# Fitting a nanobody to an arginine-rich helix

An arginine near the end of a helix, the last in a row of three, marks this site on a bacterial DUF1491 family protein. Beside the helix, a strand offers greasy isoleucine and methionine side chains.

The target sequence: MDDRLPAHVWIEAEISKCQAKGLSVYYINKGSLTGGTLLLKINGLGNGFRILTQIRDLDGNLSWMDALGEGDLEEREIDRYISRSIERDPDIWAIEIEDKTLKNPFEENKGDEYE

The starting nanobody: EVQLLESGGGLVQAGDSLRLSCAASGRTSYVAATGWFRQAPGKEREFVAAIIRASDITYYADSVKGRFTISRDNAKNTVYLQMNSLKPEDTAIYYCAAMDTVNFDFIRRPDTYDYWGQGTQVTVSS

The two are predicted to dock like this:
């Protein structure tokens, strides 16, 4: 999806897909209208938290990475990471998604290929 | 608050190897990336190498590629810089630094690192 679409357009499309699945999604920061990377906070609703950032591989393909690694992350650690990231680069987008499964709903099953 | 402590510096001859260590303590879960910088007398602090904690993605300055290797020991909260084929030009104070957020465009910039060690001297004689 879509080197031609501005960031705000493709992000809204992905949010709409999440909402159609019944997931609650909240903006934490709205970044550059045309660009910027996306941080995803996944709130597991008691099942833990994840913080995901976009990366590019050597071939230029976009994928997702747990920004602070796997393990027992507390919400305050993730919220601090997001706040610090926005402070350094206000063009980033940050979104919270509530999902007990801790899956990344912006990923079409292709993210597992890069792990 | 994260504290960083470098060790492993010293005086060696050209061609020798050294291994620097950077031990992190305190709130080590805040460390998203760790880097090594160096400063020779009369020069500006320059980037040497960095590693991303979550993915072990590594970065190197062109001047050290192929000779230096950065690595991490998760159990010890320690990052290493293995320095092989040392040259007199590598003489400097080596600093460990850590940042609490990663933007890949910023990894080489010293002003984006939040925590710094006190440095360890490496001297390479001819």
């Amino acid at each position: 999806m879509d080197d031609r679409l501005p960031a705000h357009v493709w992000i809204e499309a992905e949010i709409s897909k999440c909402q159609a699945k019944g997931l609650s999604v909240y903006y934490i920061n709205k970044g550059s209208l045309t660009g910027g990377t996306l941080l995803l906070k996944i709130n597991g609703l008691g099942n833990g938290f994840r913080i995901l950032t976009q990366i590019r591989d050597l071939d230029g393909n976009l994928s997702w990475m747990d920004a602070l690694g796997e393990g027992d992350l507390e919400e305050r650690e993730i919220d601090r990471y997001i706040s610090r990231s926005i402070e350094r680069d206000p063009d980033i987008w940050a979104i919270e998604i509530e999902d007990k499964t801790l899956k990344n709903p912006f990923e079409e099953n292709k993210g597992d290929e890069y792990e | 608050e994260v504290q960083l402590l470098e060790s492993g510096g010293g005086l060696v001859q050209a061609g020798d190897s050294l291994r620097l260590s950077c031990a992190a303590s305190g709130r080590t879960s805040y460390v998203a990336a760790t880097g090594w910088f160096r400063q020779a007398p009369g020069k500006e602090r320059e980037f040497v190498a960095a590693i991303i904690r979550a993915s072990d993605i590594t970065y190197y300055a062109d001047s050290v590629k192929g000779r230096f290797t950065i690595s991490r020991d998760n159990a010890k909260n320690t990052v290493y810089l293995q320095m092989n084929s040392l040259k007199p030009e590598d003489t400097a104070i080596y600093y460990c630094a850590a940042m609490d957020t990663v933007n890949f465009d910023f990894i080489r910039r010293p002003d984006t690192y939040d925590y710094w060690g006190q440095g360890t001297q490496v001297t390479v004689s001819s």

All structures and binding outcomes here are computed, not measured. Numbering runs sequentially along each chain, with no antibody scheme.

Initially, the binder's CDR3 aspartates D100 and D114 form salt bridges with the target's arginines, R80, R84 and R88, while binder F104 rests against target I55 and M65. Each trial makes substitutions in the working design, the best binder so far.

## D100->E/T101->I

Is D100->E/T101->I predicted to gain affinity? No, to lose it. Binder D100 pairs with all three target arginines, and T101 nestles against target Y81, R84 and S85 while hydrogen-bonding to R88. The variant has no reliable modelled pose, so neither larger side chain can be singled out.

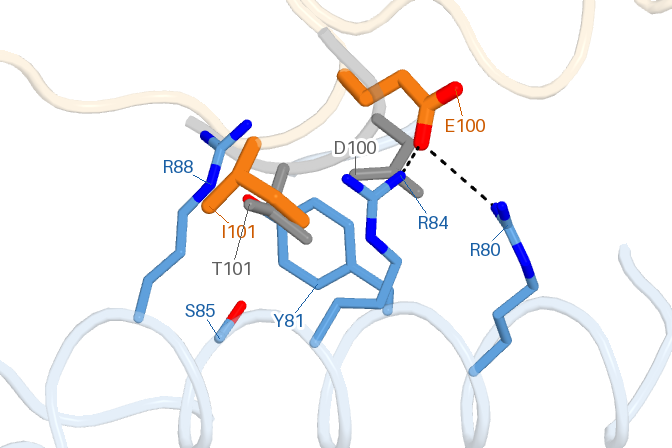
D100->E/T101->I beside target R80, Y81, R84, S85 and R88, with old side chains gray, new ones orange and target residues blue. The close-ups each come from a single predicted structure, whose polar contacts are dashed; only those that persist from model to model count as bonds in the text.

## F104->Y/D114->Y

Is F104->Y/D114->Y a gain or a loss? Seemingly a loss in predicted binding. One substitution adds a hydroxyl to the ring touching target I55 and M65; the other removes salt bridges to target R84 and R88. Either could hurt, but the variant's placement is too uncertain to tell.

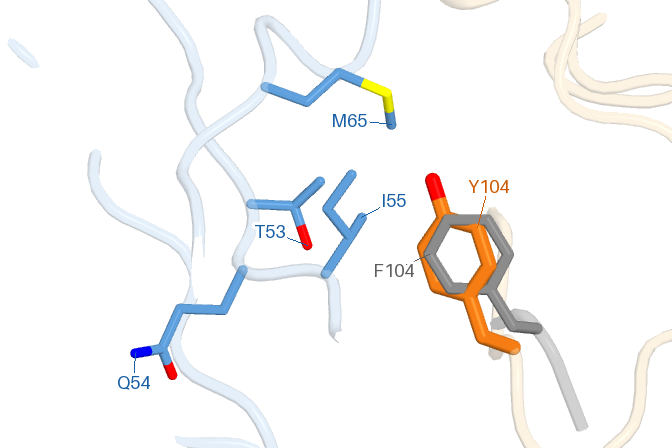
F104->Y near target T53, Q54, I55 and M65.

## T101->V/T112->G

How does T101->V/T112->G affect binding? Predicted binding increases, and this becomes the working design. Valine, threonine's nonpolar lookalike, gives up the hydrogen bonds to target R88 but lies against Y81, R84 and R88, whose ring and aliphatic stems plausibly suit it. Where T112 only grazes target R88, G112 hydrogen-bonds to it through the backbone. Binder A54 also meets target L68, while binder S29 releases target E77. The substitutions share the credit.

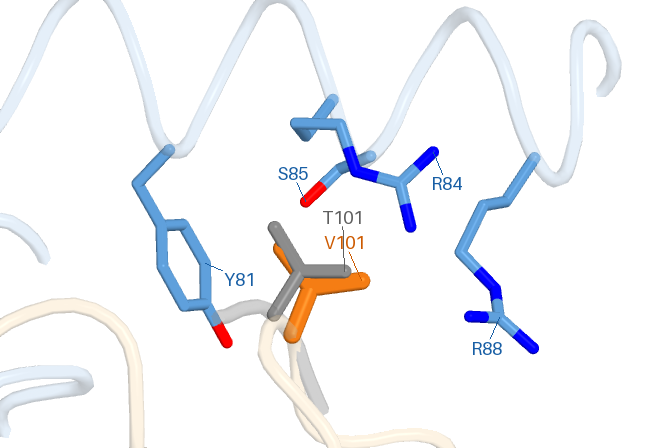
T101->V among target Y81, R84, S85 and R88.

## I52->L/D114->Q

Does I52->L/D114->Q make the binder less sticky? No, it is predicted to be about equally sticky, so the working design stands. Leucine keeps isoleucine's contact with target M65. Glutamine loses the salt bridges to target R84 and R88 but still leans on R88. Binder D100's bridge to target R80 and G112's backbone bond also go, perhaps offset by new contacts from binder Y30 to target R80 and binder F104 to target T53.

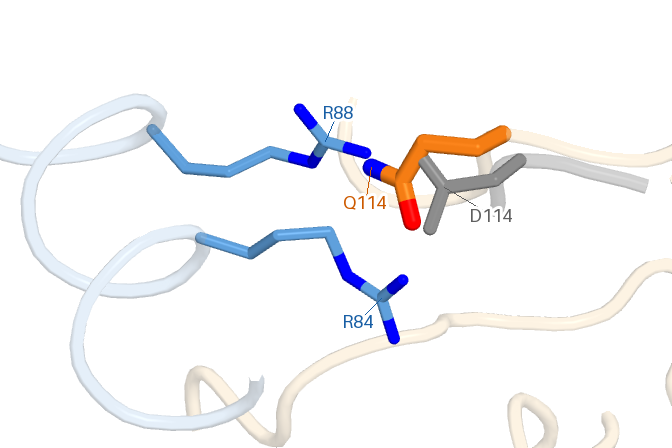
D114->Q beside target R84 and R88.

## D100->E

Does D100->E alone raise affinity? No, computed affinity falls. Glutamate keeps both salt bridges, to target R80 and R84, but loses aspartate's close packing against R80. With charge unchanged, the extra methylene probably spoils the fit.

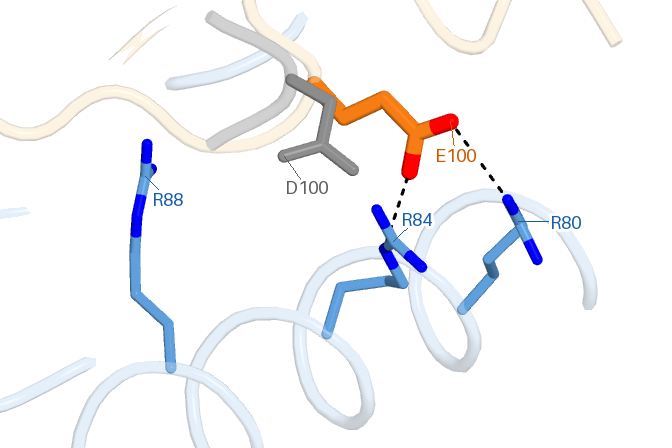
D100->E near target R80, R84 and R88.

## Y30->Q/R53->Y

Would Y30->Q/R53->Y help or harm binding? The prediction is a large loss, with no dependable pose. In CDR1, Y30 lies against target R80; in CDR2, R53 merely brushes target L68. Losing a ring that can cradle an arginine may matter, but the two effects cannot be separated.

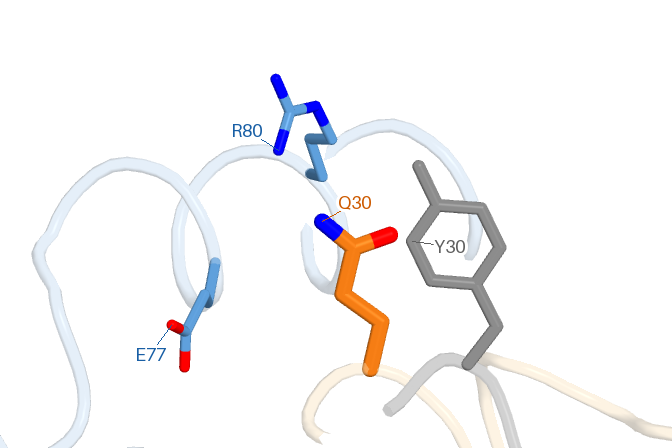
Y30->Q near target E77 and R80.

## Y30->N/Y115->R

Where does Y30->N/Y115->R leave binding? Sharply decreased in the prediction, again without a trustworthy pose. Asparagine offers target R80 less surface than Y30 does. Y115 has only a glancing contact with R80, but its replacement could bring positive charge near that arginine. Either explanation is tentative.

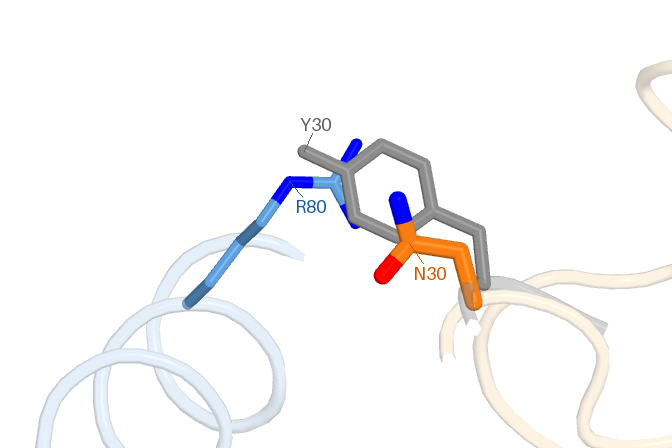
Y30->N beside target R80.

## M99->T/F104->I

Is the binder less sticky with M99->T/F104->I? No, it is modelled as stickier, and both substitutions join the working design. M99 has no consistent target contact, and threonine just skims target R88. Isoleucine keeps F104's contact with target I55 and exchanges M65 for T37. Binder N103 now hydrogen-bonds to target D89, and binder F106 settles against it, though binder D105 brings a like charge close. The pair may reseat CDR3 more favorably.

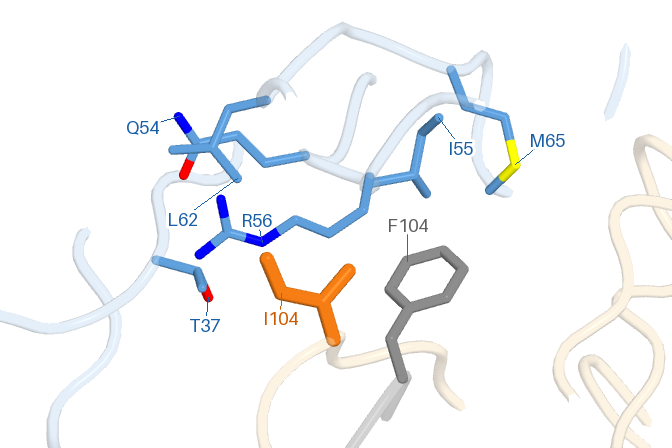
F104->I amid target T37, Q54, I55, R56, L62 and M65.

## T99->Q

Does T99->Q improve affinity? No, predicted affinity drops steeply. The faint touch on target R88 disappears, as do binder N103's bond to target D89 and binder S55's contact with target M65. Binder D100 gains packing with target R80, and D105 leaves target D89. Position 99 hardly meets the target, so an indirect effect on loop shape seems likely.

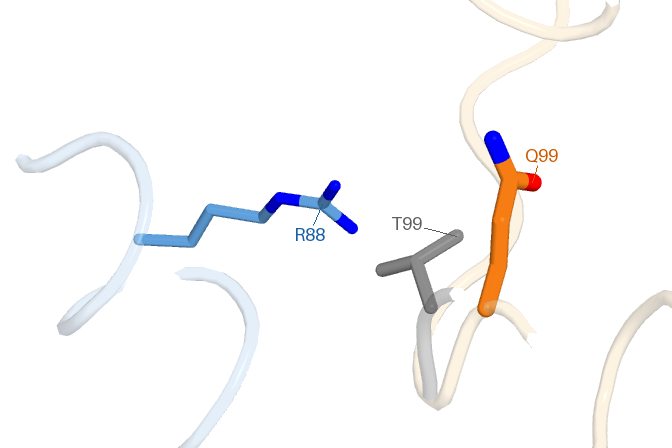
T99->Q near target R88.

## I104->M/D111->Q

Is I104->M/D111->Q a gain or a loss? Seemingly a wash in the prediction, and it is not kept. Methionine retains target T37 and I55 and reaches R56 and L62 too. Position 111, however, trades its backbone hydrogen bond with target R88 for a slight touch. The effects may cancel.

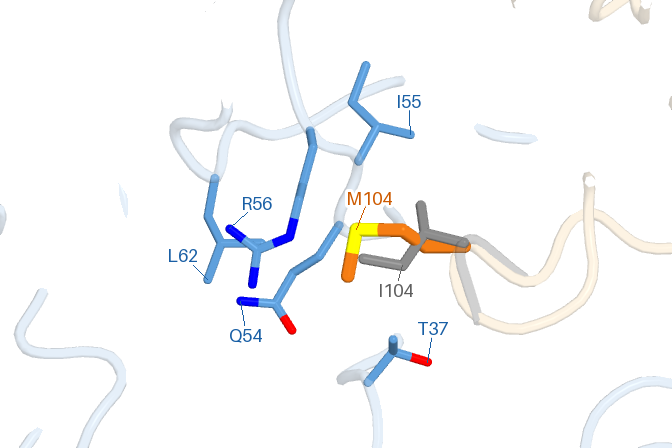
I104->M among target T37, Q54, I55, R56 and L62.

## G112->R/Y113->N

What does G112->R/Y113->N do to binding? Predicted binding decreases greatly. Both positions only graze target R88 in the current working design. Afterwards, R112 makes a backbone hydrogen bond to it, N113 still grazes it, and binder D105 moves away from target D89. These contacts do not explain the loss; added positive charge or an altered loop might.

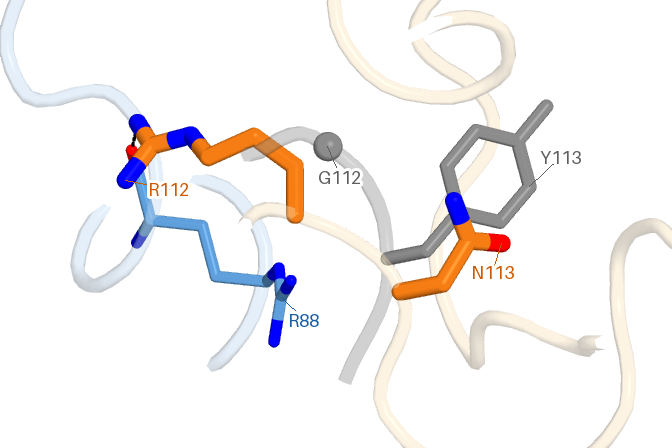
G112->R/Y113->N beside target R88.

## D100->E/F106->W

Does D100->E/F106->W make the binder less sticky? Yes, as modelled. Glutamate preserves the bridges to target R80 and R84 but loses packing against R84. The bulkier tryptophan scarcely reaches target R88 and D89, where phenylalanine sits snugly, and binder N103 and D105 disengage from D89. Since D100->E hurts alone, tryptophan's share is unclear.

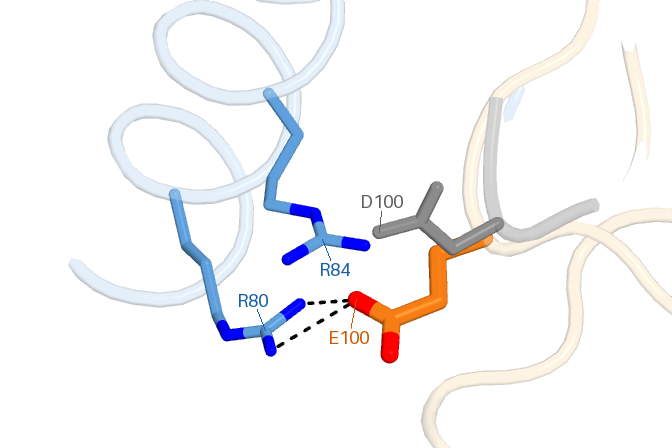
D100->E next to target R80 and R84.

## V101->L/G112->D

Is V101->L/G112->D expected to gain affinity? No, to lose a great deal. Leucine touches the same target residues as valine: Y81, R84, S85 and R88. D112 turns a light contact with R88 into a backbone hydrogen bond, and binder V102 and I104 gain backbone bonds to target T53 and Q54. Yet binder Y30 leaves target R80, and binder N103 releases target D89. A larger residue at either position may displace the loop.

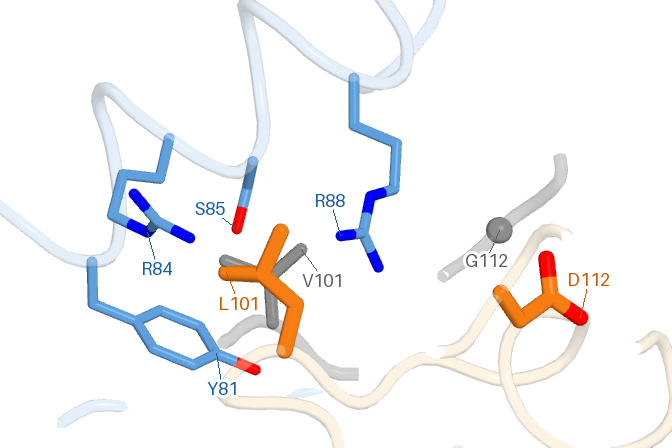
V101->L/G112->D with target Y81, R84, S85 and R88.

## Y30->R/F106->I

Is Y30->R/F106->I better or worse for binding? Neither, by prediction, so the working design stays. R30 lies against target R80 as tyrosine does, despite their like charges, suggesting that side-chain reach matters more than a ring. Isoleucine keeps phenylalanine's contact with target R88 but not D89.

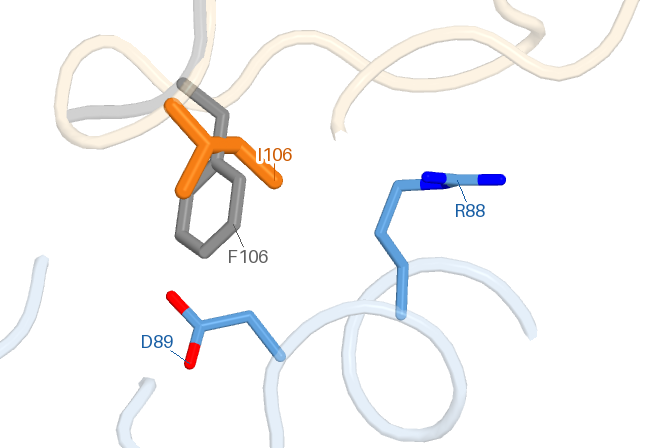
F106->I beside target R88 and D89.

## A54->V

Does A54->V increase binding, decrease it or leave it unchanged? Predicted binding increases, and the substitution is carried forward. This CDR2 alanine touches only target L68, whereas valine spans M65, L68 and G69. Two extra methyl groups probably fill spare room on this greasy patch. Binder Y59 also gains a hydrogen bond to the backbone of target R56.

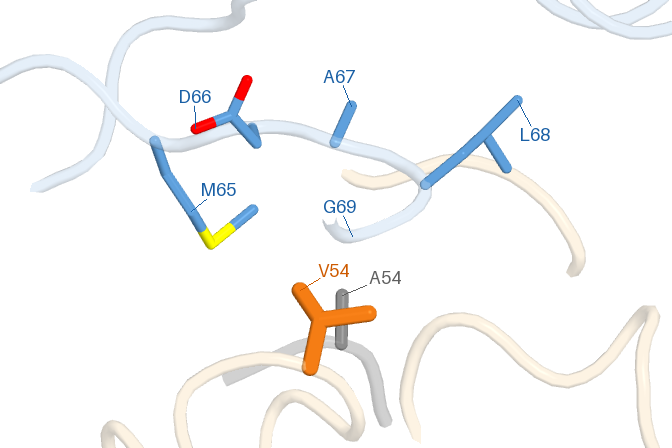
A54->V near target M65, D66, A67, L68 and G69.

## N103->K

Is the binder less sticky with N103->K? Yes, far less in the prediction, with no credible pose. Asparagine hydrogen-bonds to target D89. Lysine could in principle pair with that acid, but it may be too long, or be repelled by the target's nearby arginines.

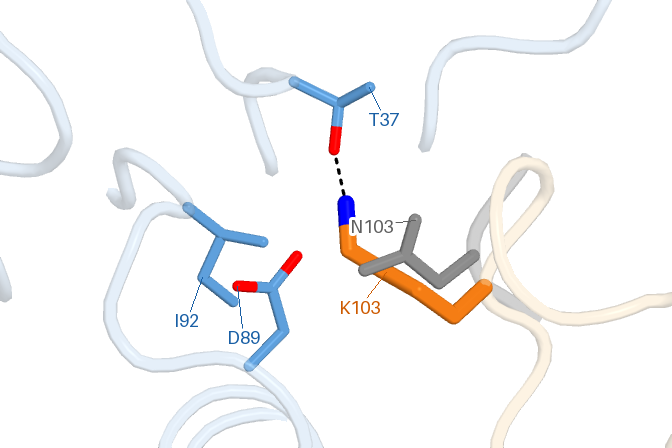
N103->K near target T37, D89 and I92.

## The resulting design

The best design overall carries A54->V/M99->T/T101->V/F104->I/T112->G. Its predicted binding is far better than the starting nanobody's, with moderate confidence in the modelled interface.

Its sequence: EVQLLESGGGLVQAGDSLRLSCAASGRTSYVAATGWFRQAPGKEREFVAAIIRVSDITYYADSVKGRFTISRDNAKNTVYLQMNSLKPEDTAIYYCAATDVVNIDFIRRPDGYDYWGQGTQVTVSS

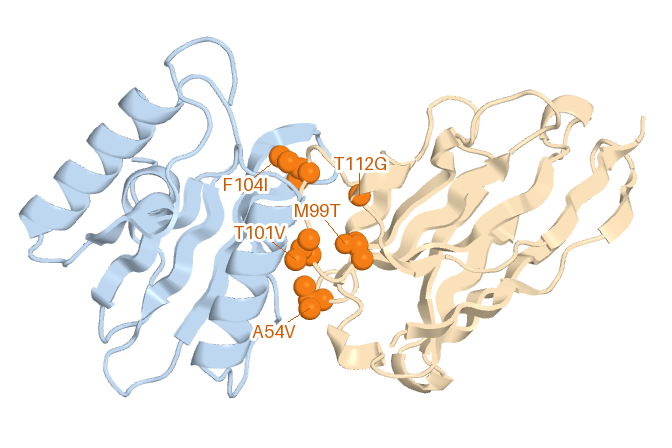
The whole final complex, with the target pale blue, the binder pale orange and side chains that differ from the start as orange spheres.

## What this target wants

Along the target helix, the predictions favor a short acid at binder position 100, bridging to target R84, and a compact nonpolar valine at 101, against target Y81, R84, S85 and R88. Target R88 also takes backbone hydrogen bonds from binder D111 and G112 and a salt bridge from binder D114, though the charges at 111 and 114 appear negotiable. Target D89 is best served by asparagine at binder 103, with F106 alongside.

Beside the helix, they favor aliphatic side chains: isoleucine or perhaps methionine at binder 104 for target T37 and I55, isoleucine or leucine at 52 for target M65, and valine at 54 for target M65, L68 and G69.

They disfavor glutamate at binder 100, lysine at 103 and glutamine at 99, each tested alone. Paired trials also caution against amides at 30, residues larger than valine at 101 and charged residues at 112. Here, close fit seems to count for more than adding complementary charges or hydrogen bonds.